# Fitting an antibody to a charged groove on 3-hydroxybutyryl-CoA dehydrogenase

The target is a bacterial 3-hydroxybutyryl-CoA dehydrogenase, possibly only one domain of it. Its site poses a mixed chemical problem. Target Lys43, Lys50 and Arg70 carry positive charge, while Glu40, Glu44, Asp65 and Asp75 carry negative charge. Between them lie the greasier Ala36, Ile39, Tyr30 and Phe73, and exposed strand backbone that needs hydrogen-bonding partners. A binder must match each charge with its opposite and still bury enough flat surface.

Everything below, structures and outcomes alike, was computed by a prediction model; no experiment has tested it.

The binder is an antibody Fv, numbered sequentially along each chain. In the starting design, heavy-chain Trp102 covers the strands, heavy-chain Tyr31 lies by Lys43 and Asp75, and light-chain Glu32 pairs with Arg70.

Target sequence: MDFQNITIAGSGVLGSQIAYQTAFKGFHVYVYDISAEAIEQAKERISGLKARYRKDLGATEQEVDAAYNRISFSDDLGQAVASADLVIEAIPEVVSIKTDFYQKLGKLAPKKNGLCNELIDPTAKPVC

Starting design: VH: QVQLVQSGGGVVQPGRSLKLSCLASGYSSSYNDMNWVKQRPGRGLEWIGRIESSGGTTHYNQDFKDRFTISRDKSKNTLYLQMNSLRPEDTAVYYCARFFNWGLADWGQGTLVTVSS VL: DIQMTQSPSTLSASVGDRVTITCKASENINNEVSWYQQKPGKAPKLLIYGASTLQTGVPSRFSGSGSGTDFTLTISSLQPDDFATYYCGQNYNMYITFGQGTKVEVK

Folding the sequences together gives this model.
Amino acid sequence: MDFQNITIAGSGVLGSQIAYQTAFKGFHVYVYDISAEAIEQAKERISGLKARYRKDLGATEQEVDAAYNRISFSDDLGQAVASADLVIEAIPEVVSIKTDFYQKLGKLAPKKNGLCNELIDPTAKPVC
Amino acid sequence: QVQLVQSGGGVVQPGRSLKLSCLASGYSSSYNDMNWVKQRPGRGLEWIGRIESSGGTTHYNQDFKDRFTISRDKSKNTLYLQMNSLRPEDTAVYYCARFFNWGLADWGQGTLVTVSS
Amino acid sequence: DIQMTQSPSTLSASVGDRVTITCKASENINNEVSWYQQKPGKAPKLLIYGASTLQTGVPSRFSGSGSGTDFTLTISSLQPDDFATYYCGQNYNMYITFGQGTKVEVK
Repeated sequence: MDFQNITIAGSGVLGSQIAYQTAFKGFHVYVYDISAEAIEQAKERISGLKARYRKDLGATEQEVDAAYNRISFSDDLGQAVASADLVIEAIPEVVSIKTDFYQKLGKLAPKKNGLCNELIDPTAKPVC
Repeated sequence: QVQLVQSGGGVVQPGRSLKLSCLASGYSSSYNDMNWVKQRPGRGLEWIGRIESSGGTTHYNQDFKDRFTISRDKSKNTLYLQMNSLRPEDTAVYYCARFFNWGLADWGQGTLVTVSS
Repeated sequence: DIQMTQSPSTLSASVGDRVTITCKASENINNEVSWYQQKPGKAPKLLIYGASTLQTGVPSRFSGSGSGTDFTLTISSLQPDDFATYYCGQNYNMYITFGQGTKVEVK
């Protein structure tokens, strides 16, 4: 399993926490959401996680800064998934929202490496 | 897609100040950290510092921290470099650059600053 | 303060040559190395990030390898467009450090 580039789709509280923990483990992370406002809120949450990781997990300043550096943000789904090895879905459990997301993903994801890219819904098996 | 257009350079005397500007355009340009990089004529790249896209936290190369200040105006989507107490060794091309894709992915065209008597 | 030591400083090569540039970090930076190309009068251009991943639009003759402290940029078959100065840069933390550069020039 040589996953290096991970996309988190959905930037709410759960998505932001998954993104920072994934980056803390050494992966390169894209955070995708549909609006600039959602991304701005996610950035604030992620910026605040540095302090919590230092206090609660004893992480060093260098470790929390490195995790922060591994995260990029985009409101462009095609950009966010173009190089993804795995997509983790953290979108609200609303059928119409999820359906719209998966339809767009199917059109935008590259086919070259079975893009299915190990898409993971936290409540279901990977979508492919 | 993302474009960084720089301005504000010129010739100044030692000891004076200068403020450089970097105007960003593109819908994802404000989401990621912005940086300043110095390149003296015939020399390599030297990172000056960065400003985080959220909260405005800044980080500096210690060689510049006492004289240079990074700021931004979100309403104008413009990044600034305030350079004080300029010295002849500050003569350089100054680049703004966006940290994206785990590197400095987008660069401005560069602004020449010449510090001479 | 992470230092990046790049070698060689200058490299003479002909079209078609295999070119290898190395960069050594003063401490372990995992894979957090980027490679940049710069032509005279132009801004640098990101070629490779994460030590080995090509930026979109970069020709496949460019490749990167390494982890920890030792990193390599390779051009498998040098083209006329590849004569330029190359920099490694670390971004392991909030502080970015560049190597001193390698000028690749025509033999």

## Round 1: heavy-chain p.Ser28Ala, p.Tyr31Gly and p.Phe99Tyr

Our model suggests that heavy-chain p.Ser28Ala, p.Tyr31Gly and p.Phe99Tyr together do not noticeably affect recognition of the target. The working design stayed as it was. In the first heavy-chain loop, Gly31 lost Tyr31's packing and its hydrogen bond to Asp75, keeping only a backbone bond to Lys43. In the third loop, Tyr99 still packed on Asn69 and added a hydrogen bond to that residue's backbone. The new polar contact may have offset the lost packing.

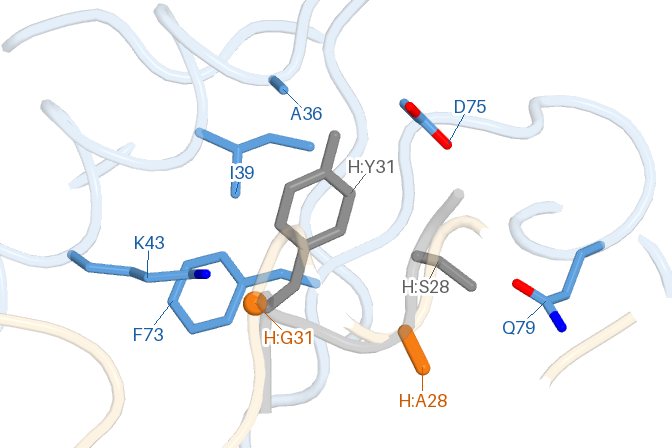
Heavy-chain p.Tyr31Gly and p.Ser28Ala near target Ala36, Ile39, Lys43, Phe73, Asp75 and Gln79, with old side chains gray, new ones orange and target residues blue. Only one of the repeated predictions is pictured each time, with dashes for its possible hydrogen bonds; a bond that most other predictions lack is treated as absent in the text.

## Round 2: heavy-chain p.Ser30Lys and p.Tyr31Phe, light-chain p.Tyr92Phe

Carrying heavy-chain p.Ser30Lys and p.Tyr31Phe with light-chain p.Tyr92Phe, the binder was predicted to be about unchanged in binding relative to the working design, which was kept. Lys30 held the backbone bond to Lys43. Phe31 still packed on Ala36, Ile39 and Asp75 but lost its contacts with Lys43 and Phe73. Light-chain Phe92 moved its packing from Ala66 to Gln62. Both tyrosine replacements kept an aromatic ring, which probably preserved much of the fit.

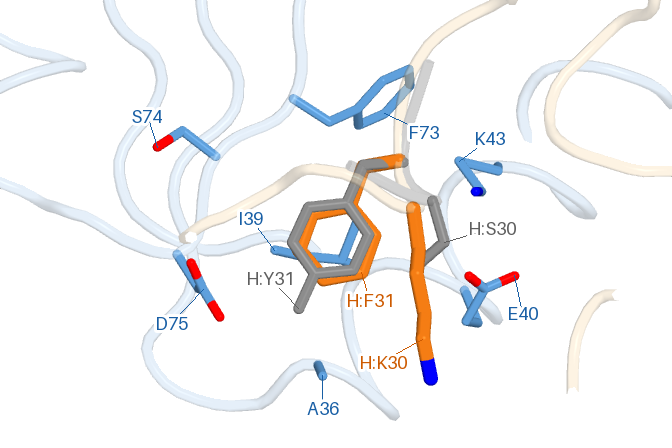
Heavy-chain p.Tyr31Phe and p.Ser30Lys near target Ala36, Ile39, Glu40, Lys43, Phe73, Ser74 and Asp75.

## Round 3: heavy-chain p.Phe100Gly

Computed heavy-chain p.Phe100Gly vs. the working design; predicted outcome about flat for binding. The replacement was not carried forward. Phe100, in the third loop, had packed on Tyr30, Ser72 and Gln79; Gly100 only grazed Ser72. Neighboring Trp102 gained a hydrogen bond to the backbone of Val29. Because this replacement was made alone, it suggests that the large ring at position 100 was dispensable in this design.

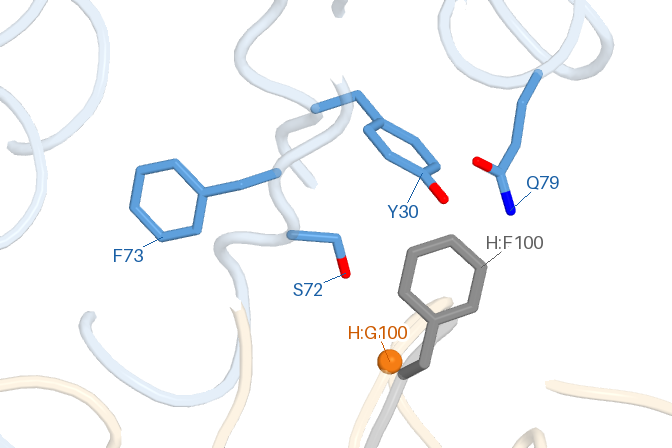
Heavy-chain p.Phe100Gly near target Tyr30, Ser72, Phe73 and Gln79.

## Round 4: light-chain p.Asn30Tyr

Our model suggests that light-chain p.Asn30Tyr has little effect on recognition of the target, and the working design was retained. Asn30, in the first light-chain loop, had made only a slight contact with Arg70, and Tyr30 made no lasting one. Elsewhere, light-chain Tyr92 picked up packing on Gln62 while heavy-chain Tyr31 lost its packing on Lys43. With so little contact before or after, a small effect is unsurprising.

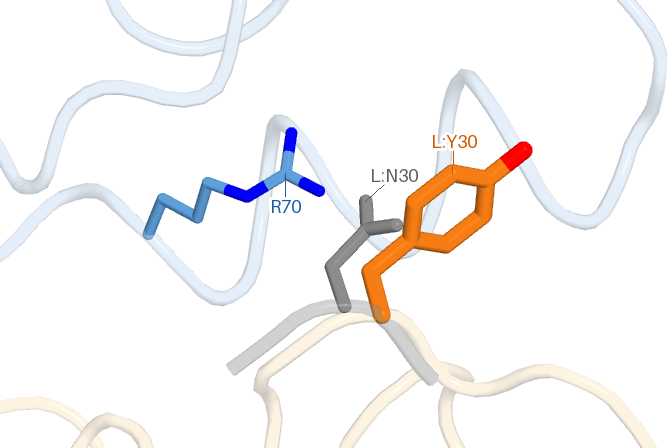
Light-chain p.Asn30Tyr near target Arg70.

## Round 5: heavy-chain p.Tyr31Ile and p.Asp33Asn, light-chain p.Tyr92Gly

Carrying heavy-chain p.Tyr31Ile and p.Asp33Asn with light-chain p.Tyr92Gly, the binder was predicted to be strongly impaired in binding relative to the working design, which stayed in place. Previously Tyr31 bridged Lys43 and Asp75, Asp33 bonded to and packed on Tyr68, and light-chain Tyr92 packed on Ala66. The model could not place the new complex reliably, so its contacts cannot be read. Glycine's missing side chain at light-chain 92 may have contributed, but the three effects are not separable.

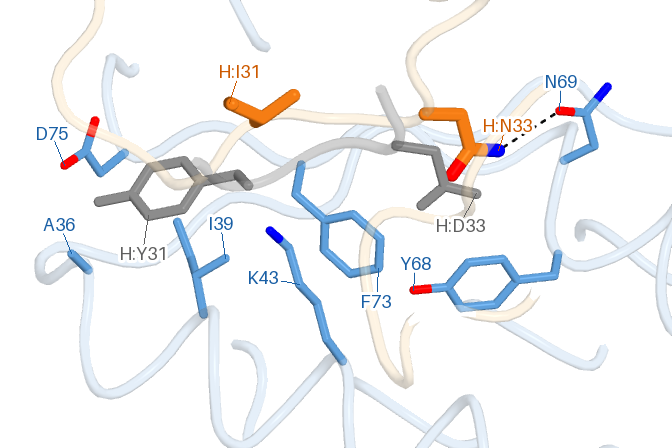
Heavy-chain p.Tyr31Ile and p.Asp33Asn near target Ala36, Ile39, Lys43, Tyr68, Asn69, Phe73 and Asp75.

## Round 6: heavy-chain p.Phe100Leu, light-chain p.Gly50Glu and p.Tyr92Gln

Computed heavy-chain p.Phe100Leu with light-chain p.Gly50Glu and p.Tyr92Gln vs. the working design; predicted outcome strongly negative for binding. The working design did not change. Phe100 had packed on Tyr30, Ser72 and Gln79, Gly50 had lightly touched His28, and Tyr92 had packed on Ala66. No trustworthy arrangement emerged for the new trio. Gln92 replaced an aromatic ring with a polar chain, a plausible but unisolated cause.

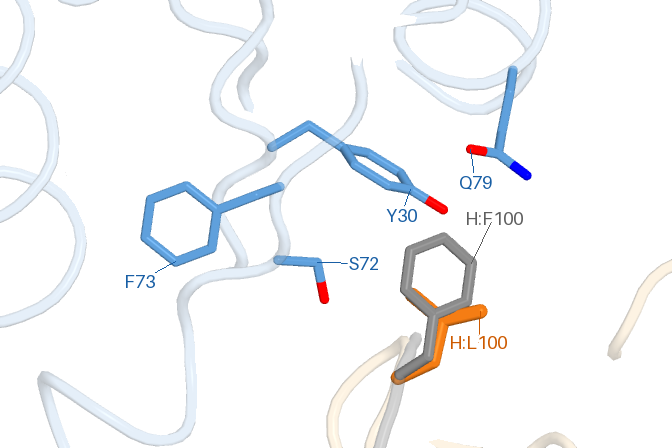
Heavy-chain p.Phe100Leu laid onto the earlier design's pose, near target Tyr30, Ser72, Phe73 and Gln79.

## Round 7: heavy-chain p.Tyr31Pro, p.Glu52Arg and p.Ser54Gly

Our model suggests that heavy-chain p.Tyr31Pro, p.Glu52Arg and p.Ser54Gly together hinder recognition of the target, so none was adopted. Pro31 kept only the backbone bond to Lys43, and Gly54 lost Ser54's contacts with Lys43 and Glu44. In the second loop, Glu52 had formed a salt bridge with Lys50; Arg52 put positive charge beside positive charge. That repulsion is a likely contributor, though the round does not isolate it.

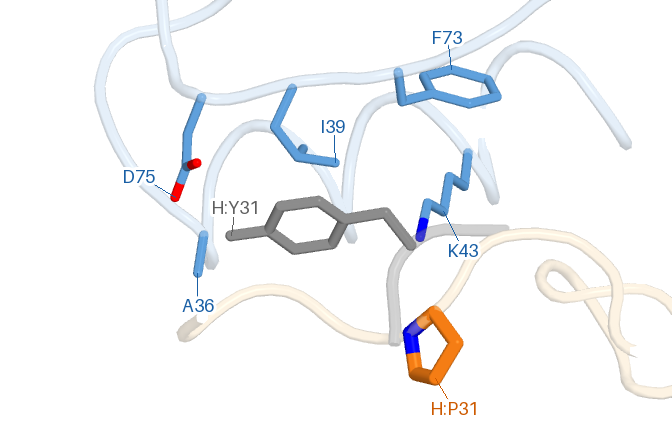
Heavy-chain p.Tyr31Pro near target Ala36, Ile39, Lys43, Phe73 and Asp75.

## Round 8: heavy-chain p.Tyr31Asp and p.Arg50Tyr, light-chain p.Asn93Glu

Carrying heavy-chain p.Tyr31Asp and p.Arg50Tyr with light-chain p.Asn93Glu, the binder was predicted to be far weaker than the working design, which was kept. Arg50 had hydrogen-bonded to Asn69, and light-chain Asn93 had reached the same residue through its backbone. The predicted complex was too uncertain to show what replaced these contacts. Asp31 may have suffered from negative charge near Asp75, but the individual contributions remain unknown.

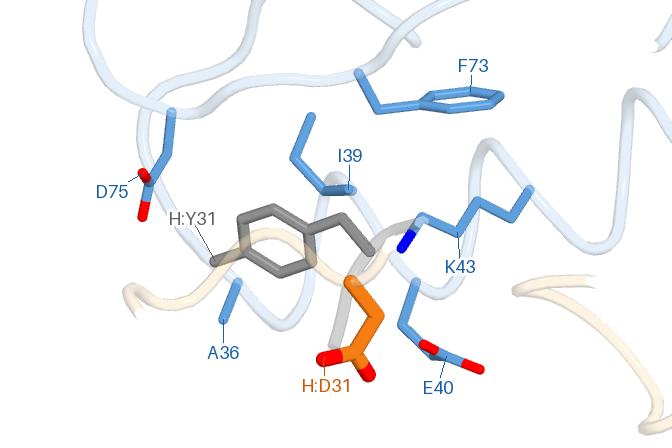
Heavy-chain p.Tyr31Asp near target Ala36, Ile39, Glu40, Lys43, Phe73 and Asp75.

## Round 9: heavy-chain p.Ser54Pro and p.Phe100Gly, light-chain p.Glu32Asp

Computed heavy-chain p.Ser54Pro and p.Phe100Gly with light-chain p.Glu32Asp vs. the working design; predicted outcome strongly positive for binding. All three were carried forward. Pro54 lost Ser54's hydrogen bond to Glu44 but packed on Glu40, Lys43 and Glu44. Light-chain Asp32 preserved the bond to His28 and the salt bridge with Arg70. Heavy-chain Asp33 also gained a salt bridge with Lys43. This pairing of opposite charges may have helped; p.Phe100Gly alone had changed little, and the other two were not tested separately.

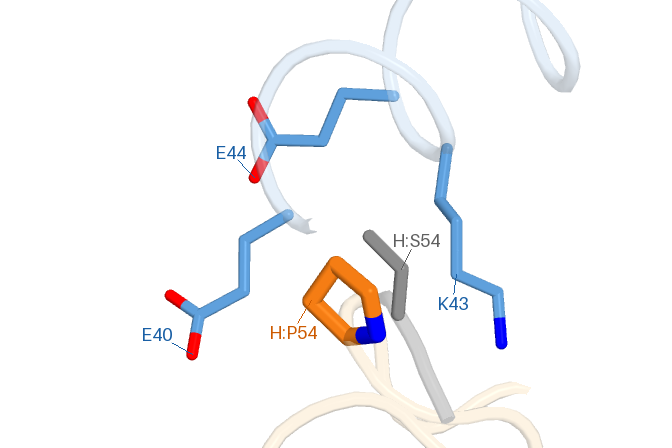
Heavy-chain p.Ser54Pro near target Glu40, Lys43 and Glu44.

## Round 10: heavy-chain p.Ser30Thr and p.Pro54Arg, light-chain p.Tyr92Ile

Our model suggests that heavy-chain p.Ser30Thr and p.Pro54Arg with light-chain p.Tyr92Ile severely hinder recognition of the target. The working design held. Thr30 exchanged Ser30's hydrogen bond to Glu40 for a backbone bond to Lys43. Arg54 did gain a salt bridge with Glu44, yet heavy-chain Asp33 lost its own with Lys43. Light-chain Ile92 lost Tyr92's packing on Gln62 and Ala66. Losing the Asp33 charge pair may have outweighed the new one.

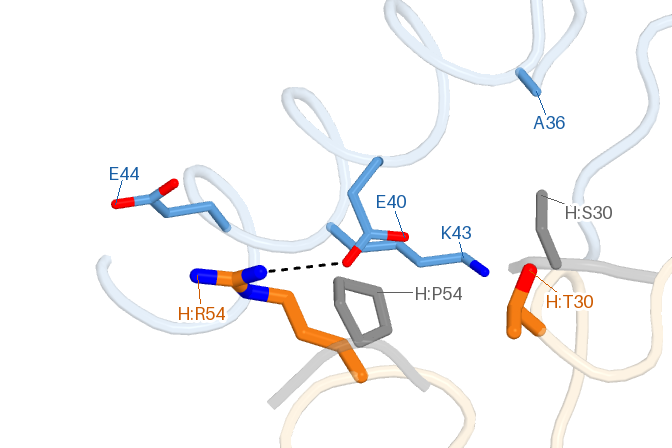
Heavy-chain p.Pro54Arg and p.Ser30Thr near target Ala36, Glu40, Lys43 and Glu44.

## Round 11: heavy-chain p.Trp102Glu

Carrying heavy-chain p.Trp102Glu, the binder was predicted to be strongly impaired in binding relative to the working design, which was retained. Trp102, in the third loop, had packed across His28, Val29, Tyr30, Arg70, Ile71 and Ser72, with hydrogen bonds to the strand backbone. Glu102 kept just one hydrogen bond, to Tyr30. A small charged side chain probably cannot replace a broad aromatic one here, and no other replacement clouds the comparison.

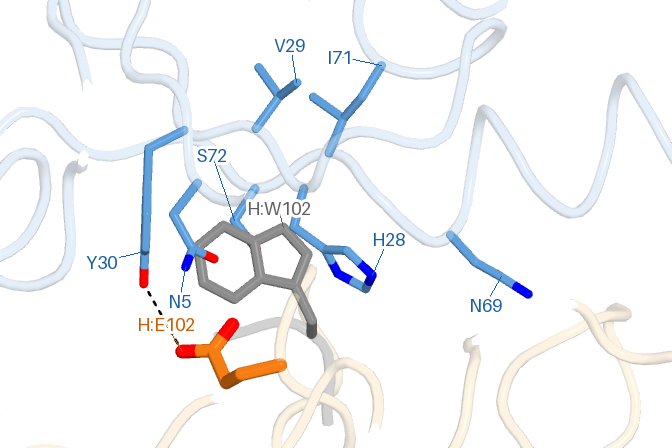
Heavy-chain p.Trp102Glu near target Asn5, His28, Val29, Tyr30, Asn69, Ile71 and Ser72.

## Round 12: light-chain p.Tyr95Pro

Computed light-chain p.Tyr95Pro vs. the working design; predicted outcome positive for binding. The replacement was carried forward. Position 95, in the third light-chain loop, had no lasting target contact before or after. Elsewhere, heavy-chain Trp102 gained packing on Asn5, but light-chain Asp32 lost its salt bridge with Arg70 and heavy-chain Phe99 lost its packing on Asn69. These mixed changes do not explain the gain.

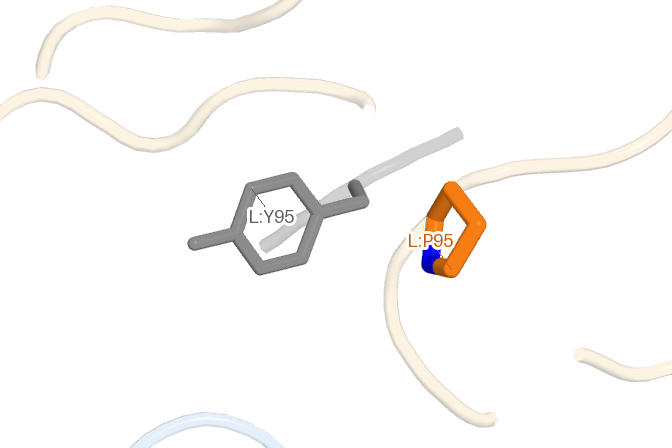
Light-chain p.Tyr95Pro, with no target residue close enough to be drawn.

## Round 13: heavy-chain p.Ser30Tyr, p.Tyr31Arg and p.Glu52Trp

Our model suggests that heavy-chain p.Ser30Tyr, p.Tyr31Arg and p.Glu52Trp together greatly hinder recognition of the target, and the working design was left alone. Ser30 had bonded to Glu40, Tyr31 had packed on Ala36, Ile39 and Phe73, and Glu52 had paired with Lys50. The replacements gave no dependable pose. Trp52 cannot supply the negative charge that Lys50 had been facing, which may be part of the problem.

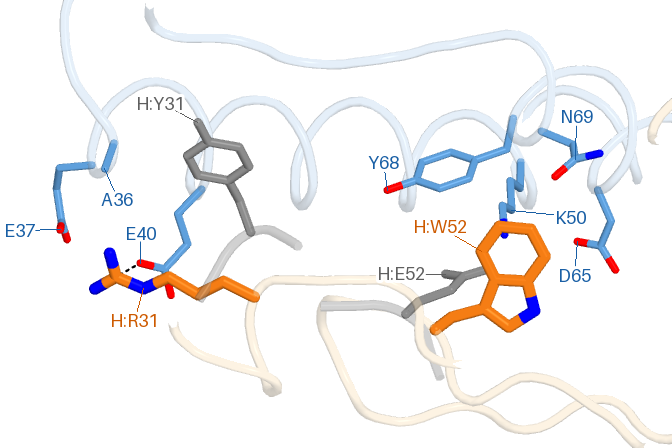
Heavy-chain p.Tyr31Arg and p.Glu52Trp near target Ala36, Glu37, Glu40, Lys50, Asp65, Tyr68 and Asn69.

## Round 14: light-chain p.Asn28Tyr, p.Asn31Ser and p.Thr53Asn

Carrying light-chain p.Asn28Tyr, p.Asn31Ser and p.Thr53Asn, the binder was predicted to be improved in binding relative to the working design, and all three were carried forward. Position 28 had no steady contact either way. Ser31 gave up Asn31's hydrogen bonds to Gln4, Asn5 and His28. In the second loop, Asn53 kept Thr53's packing on Ser83 and added a hydrogen bond to Asn5. That polar match may have helped, but the round cannot say which replacement mattered.

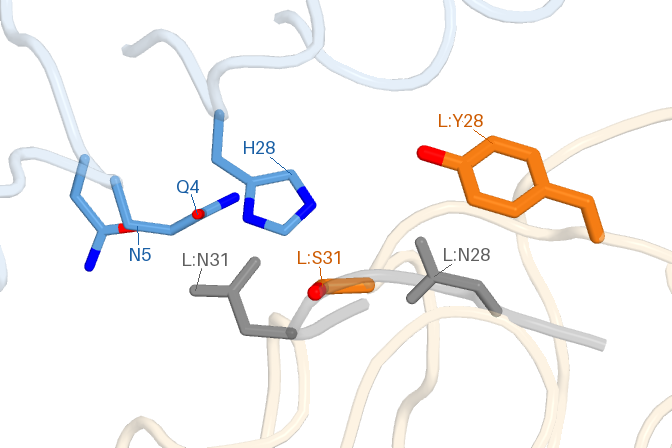
Light-chain p.Asn31Ser and p.Asn28Tyr near target Gln4, Asn5 and His28.

## Round 15: heavy-chain p.Trp102Phe, light-chain p.Asn30Asp and p.Asn93Ser

Computed heavy-chain p.Trp102Phe with light-chain p.Asn30Asp and p.Asn93Ser vs. the working design; predicted outcome negative for binding. None was adopted. Phe102 kept most of the packing but lost Trp102's side-chain hydrogen bonds to Ser72 and to the backbones of Val29 and Arg70. Light-chain Asp30 exchanged a bond to Gly26's backbone for a salt bridge with Arg70, while Ser93 still contacted Gln62. Phenylalanine's inability to make those hydrogen bonds may account for some of the loss.

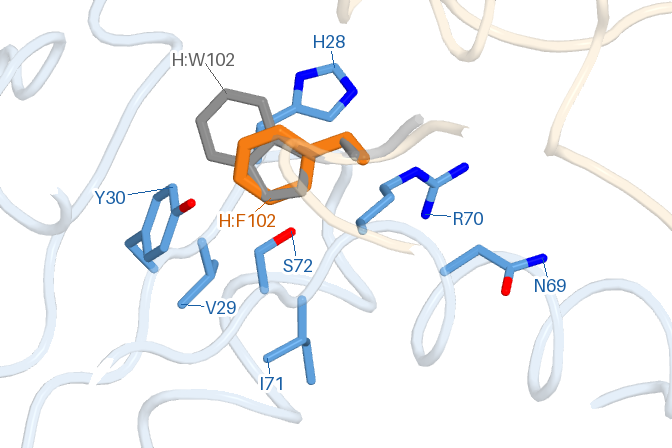
Heavy-chain p.Trp102Phe near target His28, Val29, Tyr30, Asn69, Arg70, Ile71 and Ser72.

## Round 16: light-chain p.Asn30Asp, p.Ser31Asn and p.Asp32Glu

Our model suggests that light-chain p.Asn30Asp, p.Ser31Asn and p.Asp32Glu together hinder recognition of the target, so the working design stayed. Asp30 lost the hydrogen bond to Gly26's backbone, and Asn31 touched Gln4 and His28 as lightly as Ser31 had. Glu32 retained the salt bridge with Arg70 and the bond to His28. Since that charge pair survived, the lost polar contact at position 30 is a likelier contributor, though not an isolated one.

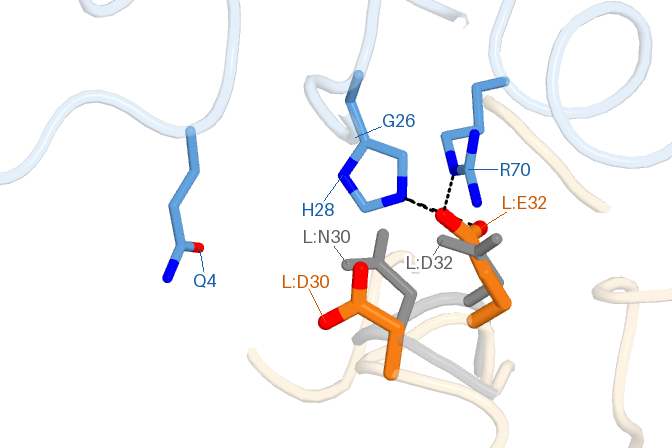
Light-chain p.Asp32Glu and p.Asn30Asp near target Gln4, Gly26, His28 and Arg70.

## Round 17: heavy-chain p.Ser53Asp and p.Asn101Val, light-chain p.Asp32Tyr

Carrying heavy-chain p.Ser53Asp and p.Asn101Val with light-chain p.Asp32Tyr, the binder was predicted to be severely impaired in binding relative to the working design, which was kept. Ser53 had made a backbone bond to Lys43, Asn101 had bonded to Tyr30 and Ser72, and light-chain Asp32 had paired with Arg70. The modelled complex was not reliable enough to interpret. Tyr32 lacks the negative charge that suited Arg70, a possible cause among three.

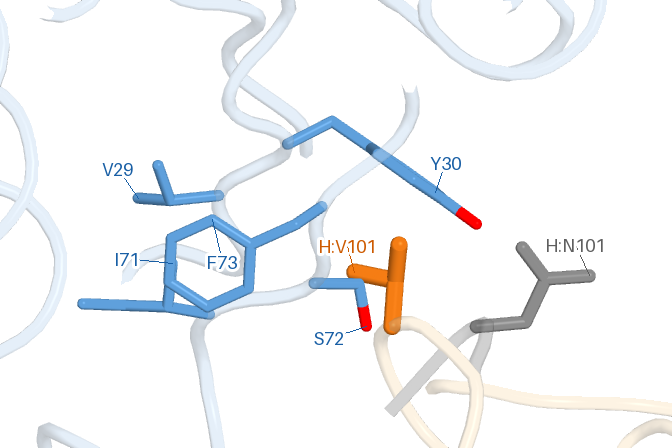
Heavy-chain p.Asn101Val laid onto the earlier design's pose, near target Val29, Tyr30, Ile71, Ser72 and Phe73.

## The final design

The overall best was the design from Round 14, predicted to bind far better than the start. It combines heavy-chain p.Ser54Pro and p.Phe100Gly with light-chain p.Asn28Tyr, p.Asn31Ser, p.Glu32Asp, p.Thr53Asn and p.Tyr95Pro.

Final design: VH: QVQLVQSGGGVVQPGRSLKLSCLASGYSSSYNDMNWVKQRPGRGLEWIGRIESPGGTTHYNQDFKDRFTISRDKSKNTLYLQMNSLRPEDTAVYYCARFGNWGLADWGQGTLVTVSS VL: DIQMTQSPSTLSASVGDRVTITCKASEYINSDVSWYQQKPGKAPKLLIYGASNLQTGVPSRFSGSGSGTDFTLTISSLQPDDFATYYCGQNYNMPITFGQGTKVEVK

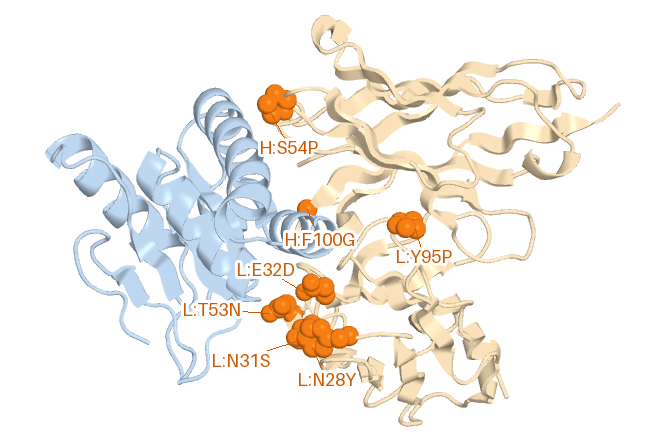
The whole final complex, with the target pale blue, the binder pale orange and side chains that differ from the start shown as orange spheres.

## What this target wants from a binder

The predictions most clearly favor a broad aromatic side chain at heavy-chain 102, preferably tryptophan, which covers the strands and hydrogen-bonds to their backbone. Glutamate alone was very costly there; phenylalanine fared worse in company with other replacements.

They also favor matched charges. Heavy-chain Glu52 suits Lys50, and arginine or tryptophan there appeared only in weakened combinations. Heavy-chain Asp33 can pair with Lys43. At light-chain 32, a negative side chain suits Arg70: aspartate and glutamate both made the pair, while tyrosine appeared in a failed trio.

An aromatic ring looks prudent at light-chain 92. Phenylalanine was tolerated, whereas glycine, glutamine and isoleucine each came with large predicted losses, always alongside other replacements. Heavy-chain Tyr31 offers packing and polar contacts, but glycine and phenylalanine passed in neutral combinations, so its exact need is uncertain.

At heavy-chain 54, compact proline packs well beside Glu40, Lys43 and Glu44, while glycine and arginine appeared in poorer combinations. Heavy-chain 100 does not need a large side chain. Small polar residues suit the light-chain edge, where Asn30 reaches Gly26 and Asn53 reaches Asn5. Light-chain Pro95 is favored too, for reasons the contacts do not reveal.

Above all, the predictions advise against placing like charges together or giving up the tryptophan's broad cover.